Engineer: The target is preprotein translocase subunit SecB from Vagococcus lutrae.

Target sequence: MANINFKNYFFDELTYKFNINFNSENSKELDVSHSFASTVEIFEKEAFVRLIVELGDVENVNCPFSAKVSLVGLFEYTHDSSETKDKLLVKELLSNNSIAILYPYIRNIVSDLTLQANQFPAYILPVINVVQMMKDQNSIEVIDHTN

Starting minibinder: KKKREKKLRSYVIMAILYLELKQEENGGKPLTEEEFRREFDEFIERRPGLIDDDEAEEIYKGAWAQYRLRNQ

Analyst: Every structure and binding outcome here comes from computation, and none from experimental measurement.

Engineer: What do M14W, L17W and R47W do to the binder? M14 touches target E41, F43 and F48, L17 nestles among target N8, Y9, F10, F48, V72 and L74, and R47 meets target F43 and E46.

Analyst: Predicted affinity is far lower, and no reliable binding mode emerges. The tryptophans may be too bulky, especially where helix 1 meets the target's strands.

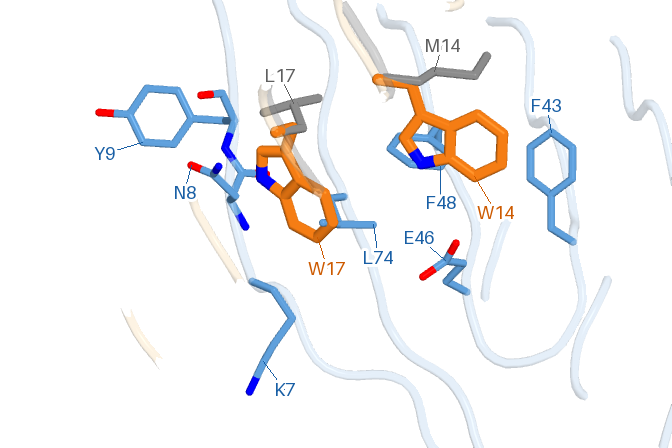
Binder L17W and M14W are laid onto the earlier pose near target N8, F43, F48 and L74, with old side chains gray, new ones orange and target residues blue. Only one of the repeated predictions is pictured each time, with dashes for its possible hydrogen bonds; the text goes by what most predictions agree on, which may be fewer bonds.

Engineer: What about E20Q, E25K and R47Y? In helix 1, E20 hydrogen-bonds to target N8 and E25 lies near target E76. Loop residue R47 forms a salt bridge with target E46.

Analyst: This variant scores above the start and becomes the running best. Q20 keeps the hydrogen bond, K25 forms a salt bridge with target E76, and Y47 rests against target F43, E44 and H145, hydrogen-bonding to the E44 backbone. Turning repulsion into attraction and fitting a ring against the target's loops may both help, though their contributions cannot be separated.

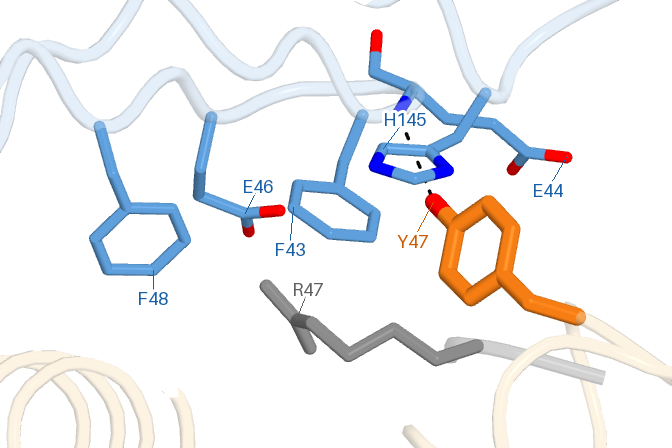
Binder R47Y is shown beside target F43, E44, E46 and H145.

Engineer: With those carried forward, how do I13G, Q20E and Y47R fare? I13 in helix 1 contacts target F10, D12 and V72, while the other mutations restore the original residues facing target N8 and F43.

Analyst: They are expected to reduce affinity sharply. G13 only grazes target F10 and E20 hardly reaches target N8, although R47 regains its salt bridge. Glycine removes a hydrophobic side chain and may also loosen the helix.

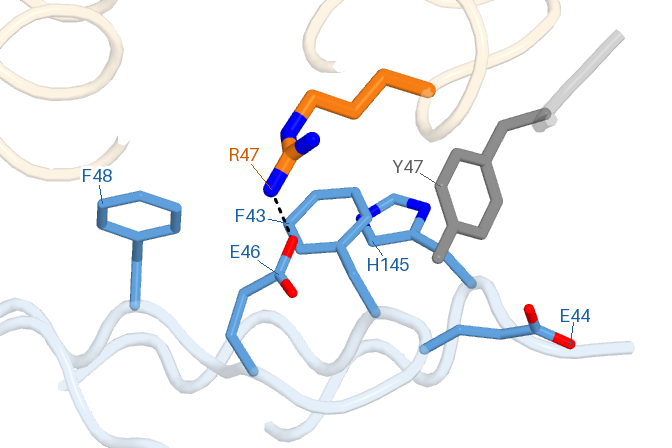
Binder Y47R appears with target F43, E44 and E46.

Engineer: And M14L with L17A? M14 now touches target E41 and F48, and L17 fills the patch around target F10, F48, V72 and L74.

Analyst: The variant scores far below the running best and cannot be placed reliably. Alanine is probably too small for that patch, though the branched leucine at 14 could also fit poorly.

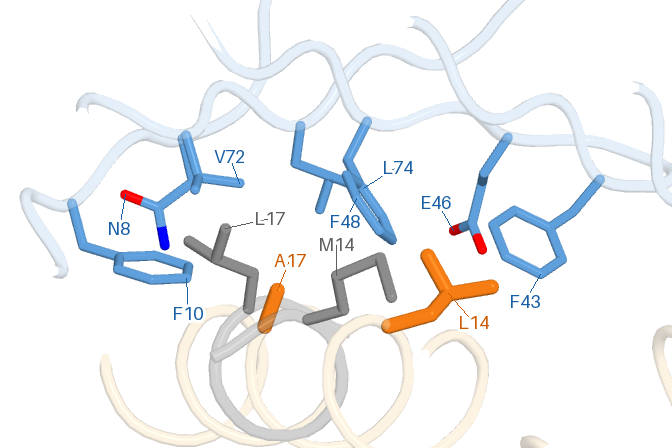
Binder L17A and M14L are drawn against target F10, F48, V72 and L74.

Engineer: What happens with L17T, L21F and L50I? L17 occupies that same patch, L21 lies a helical turn away against target K7, L74 and E76, and loop residue L50 touches target F43 and H145.

Analyst: Predicted affinity is much lower, with no dependable pose to inspect. Threonine is smaller, more polar and less suited to a helix than leucine, which makes it a plausible cause, but any of the mutations could contribute.

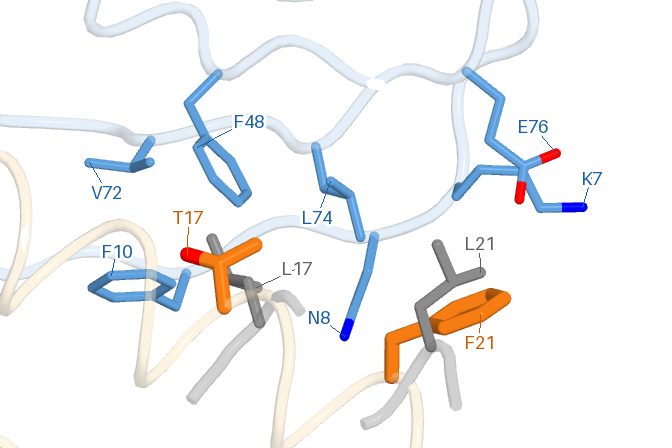
Binder L17T and L21F are shown near target K7, F10, F48 and L74.

Engineer: How about Y47L and L50F in the binder's loop? Both original residues contact target F43 and H145, and Y47 also bonds to the backbone of target E44.

Analyst: The pair is predicted to destabilize the complex greatly. L47 retains only target F43, and F50 makes no lasting contact. A ring at 50 apparently cannot replace the one removed from 47.

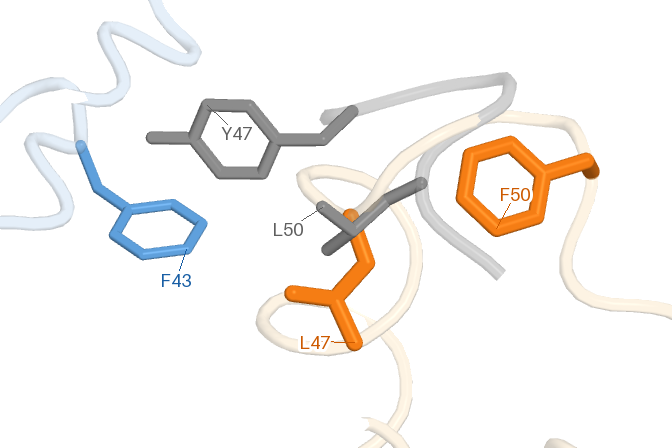
Binder Y47L and L50F appear beside target F43, with the old binder laid onto the new pose.

Engineer: What do R9S and S10Q do in helix 1? R9 forms a salt bridge and a backbone hydrogen bond with target D12, but sits near the like-charged target R50. S10 hydrogen-bonds to that arginine.

Analyst: They are expected to enhance affinity, and both join the running best. S9 has no stable contact, while Q10 hydrogen-bonds to target E41 and R50. Glutamine's longer reach, relief of repulsion, or both may outweigh losing the salt bridge.

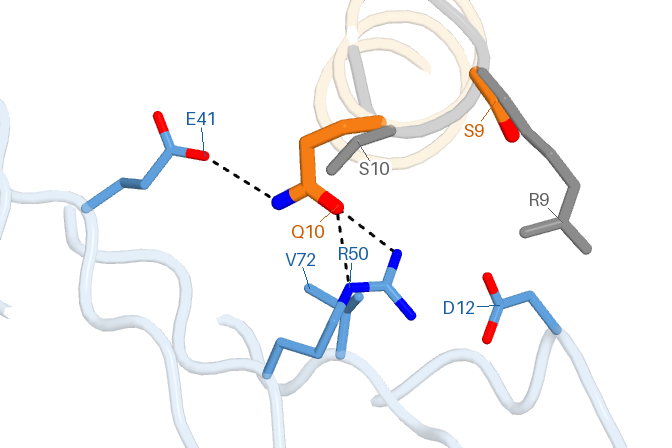
Binder S10Q and R9S are drawn with target D12, E41 and R50.

Engineer: From there, what about Q10E and Q66Y? Q10 links target E41 and R50, and Q66 in helix 3 just brushes target F10.

Analyst: Predicted affinity is far lower. Y66 settles against target F10, but E10 loses the hydrogen bonds, and binder Y47 loses its bond to target E44. An amide can both donate and accept hydrogen bonds, whereas glutamate only accepts and is probably repelled by target E41.

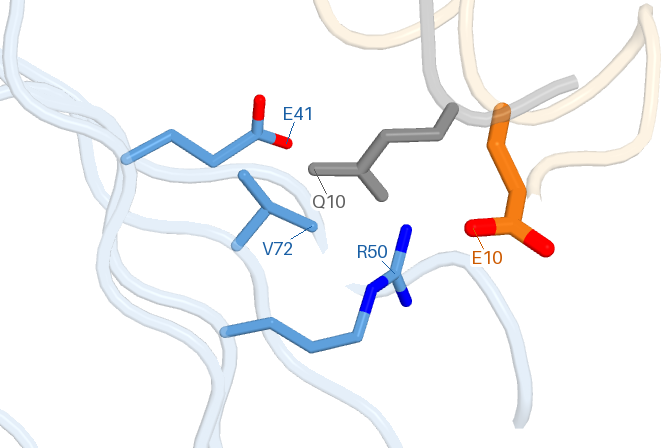
Binder Q10E is shown near target E41 and R50.

Engineer: How do I13G, Y47R and K61E compare? I13 covers target F10, D12 and V72, Y47 meets target F43, E44 and H145, and K61 in helix 3 has no regular target partner.

Analyst: The variant scores far below the running best. The pose shifts, G13 scarcely meets target F10, and binder Q10 loses its hydrogen bonds. R47 pairs with target E46, which seems insufficient to offset the lost packing. E61 stays off the interface.

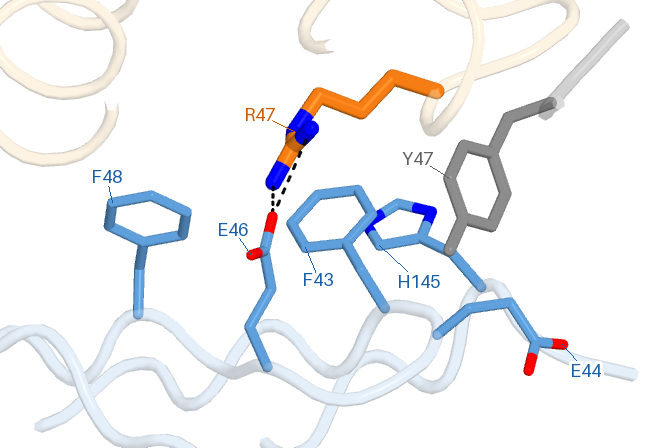
Binder Y47R is drawn among target F43, E44, E46 and H145.

Engineer: And Y11F, Y47F and L50G? Y11 in helix 1 skims target E41 and H145, while Y47 and L50 both lean on target F43 and H145.

Analyst: These are expected to reduce affinity substantially. F11 and G50 make no persistent contact, and F47 touches only target F43, without the bond to target E44. That suggests a role for the tyrosine hydroxyl, although removing the leucine could matter as much.

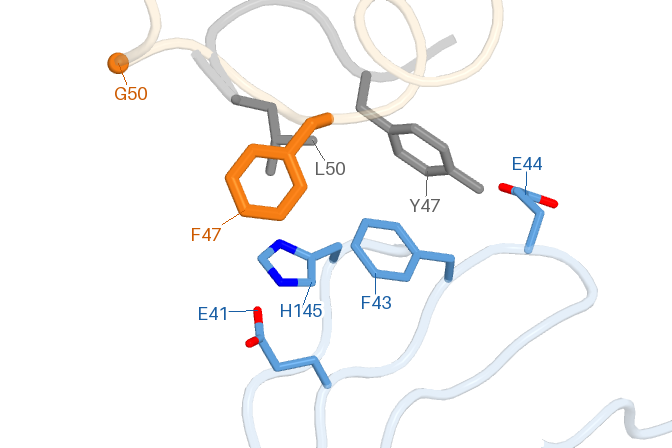
Binder Y47F and L50G appear with target F43, E44 and H145.

Engineer: What comes of I13P with K25E? I13 sits on target F10, D12 and V72, and K25 pairs with target E76.

Analyst: The complex is predicted to be much less stable. P13 keeps target F10 and D12 but loses V72, and E25 again puts a negative charge beside target E76. Proline probably distorts helix 1, compounding the repulsion.

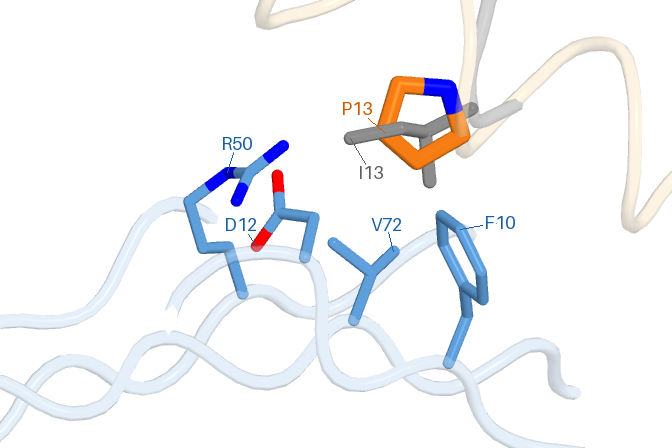
Binder I13P is shown against target F10, D12 and V72.

Engineer: What about Q10E, Y11W and L17M? Q10 bonds to target E41 and R50, Y11 lightly touches target E41 and H145, and L17 sits in the target's hydrophobic patch.

Analyst: Predicted affinity drops steeply, and no trustworthy pose remains to explain why. Q10E also appears in an earlier low-scoring variant, so this does not establish whether methionine alone is tolerated at 17.

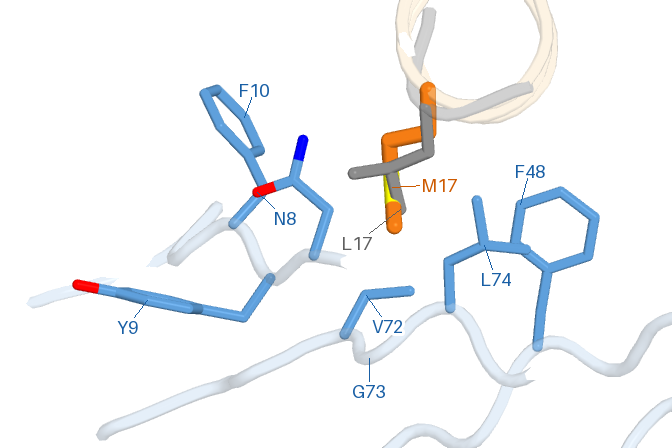
Binder L17M is drawn with target F10, F48, V72 and L74.

Engineer: How do L21S, K25M and Y47A fare? L21 contacts target K7, L74 and E76, K25 pairs with that glutamate, and Y47 lies against target F43, E44 and H145.

Analyst: They score far below the running best, leaving the binder's placement uncertain. Removing packing and a salt bridge together likely weakens both flanks of the interface.

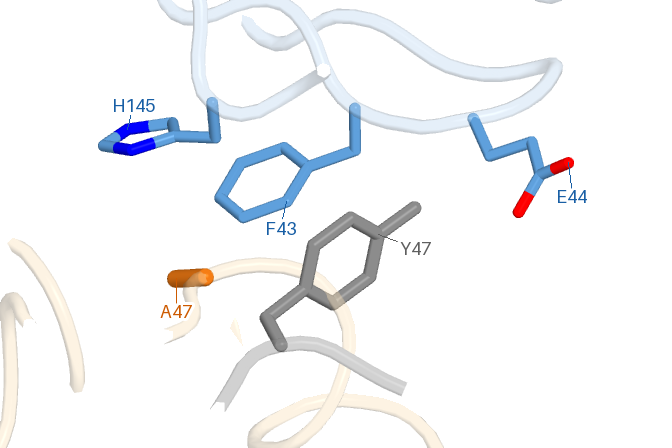
Binder Y47A appears beside target F43, E44 and H145.

Engineer: And E5S with I13A? E5, early in helix 1, has no consistent target contact, while I13 touches target F10, D12 and V72.

Analyst: Predicted affinity is much lower. S5 remains unengaged, and A13 reaches target F10 and D12 but not V72. Binder Q10 also loses its bond to target R50. The shortened side chain at 13 is the likelier cause, though it is not tested alone.

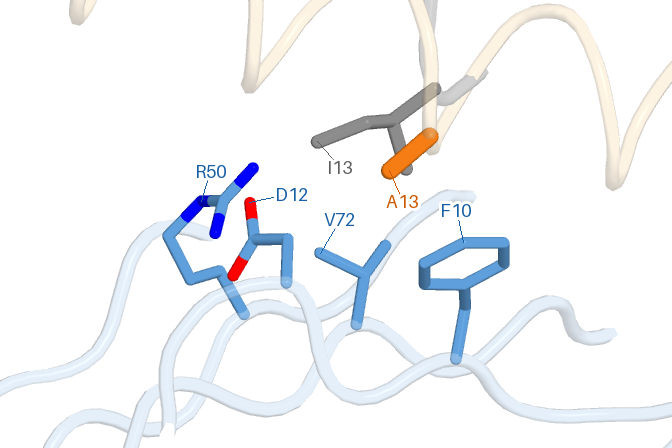
Binder I13A is shown near target F10, D12, R50 and V72.

Engineer: What do I13Y, L17W and F43W do? I13 and L17 share target F10 and V72, and the binder's F43, in helix 2, touches the target's own F43.

Analyst: They are predicted to destabilize the complex severely, and no convincing arrangement appears. Larger rings may hold the helices too far from the target's strands.

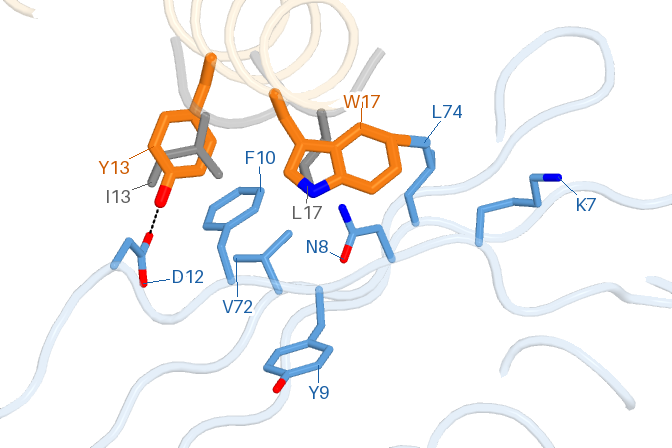
Binder L17W and I13Y are drawn against target F10, D12, V72 and L74.

Engineer: What about I16R and L17K? I16 in helix 1 rests on target F10, beside the patch that L17 fills.

Analyst: The variant is expected to reduce affinity greatly. The binder adopts a different pose in which neither new residue holds a target contact. The cost of burying charges on a hydrophobic surface is a likely reason.

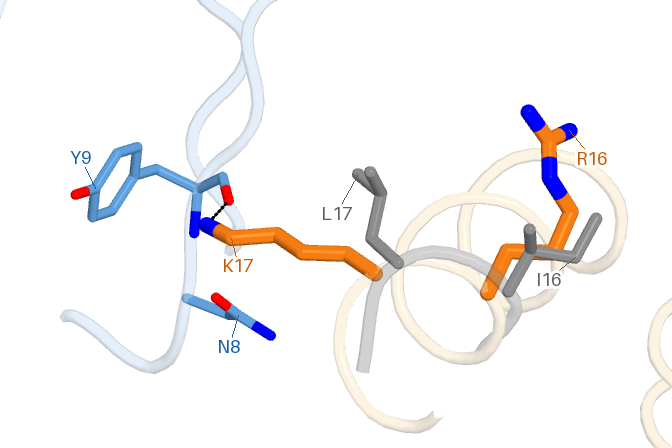
Binder L17K and I16R appear near target N8 and Y9, with the old binder laid onto the new pose.

Engineer: Which design is best overall?

Analyst: The one carrying R9S, S10Q, E20Q, E25K and R47Y, which scores above the start and has a confidently modelled interface.

Its sequence: KKKREKKLSQYVIMAILYLQLKQEKNGGKPLTEEEFRREFDEFIERYPGLIDDDEAEEIYKGAWAQYRLRNQ

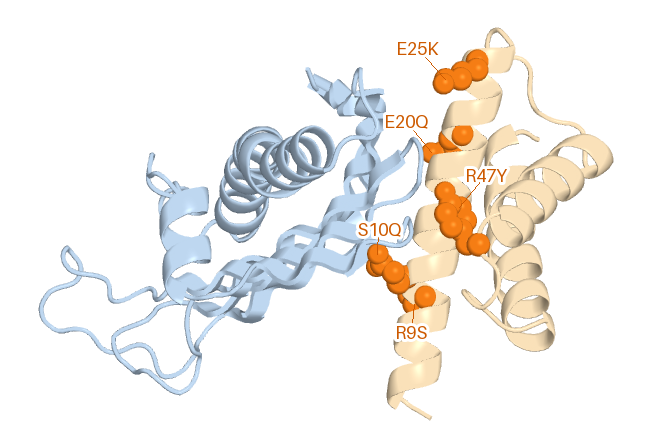
The whole final complex shows the target in pale blue and the binder in pale orange, with side chains that differ from the start as orange spheres.

Engineer: What does this target want from a binder?

Analyst: The predictions favor a helix that lays medium-sized hydrophobic side chains, binder I13, M14, I16, L17 and L21, across target F10, F48, V72 and L74. Around that core they favor matched polar groups: glutamine at 10 for target E41 and R50, glutamine at 20 for target N8, and lysine at 25 for target E76. Binder F43, Y47 and L50 gather around target F43, with the tyrosine also bonding to the backbone of target E44.

Since the mutations come in groups, preferences at single positions remain inferences. The predictions argue against tiny or bulky residues at 13 and 17, proline at 13, charges at 16 and 17, acids at 10 and 25, and giving up the tyrosine at 47 or the leucines at 21 and 50.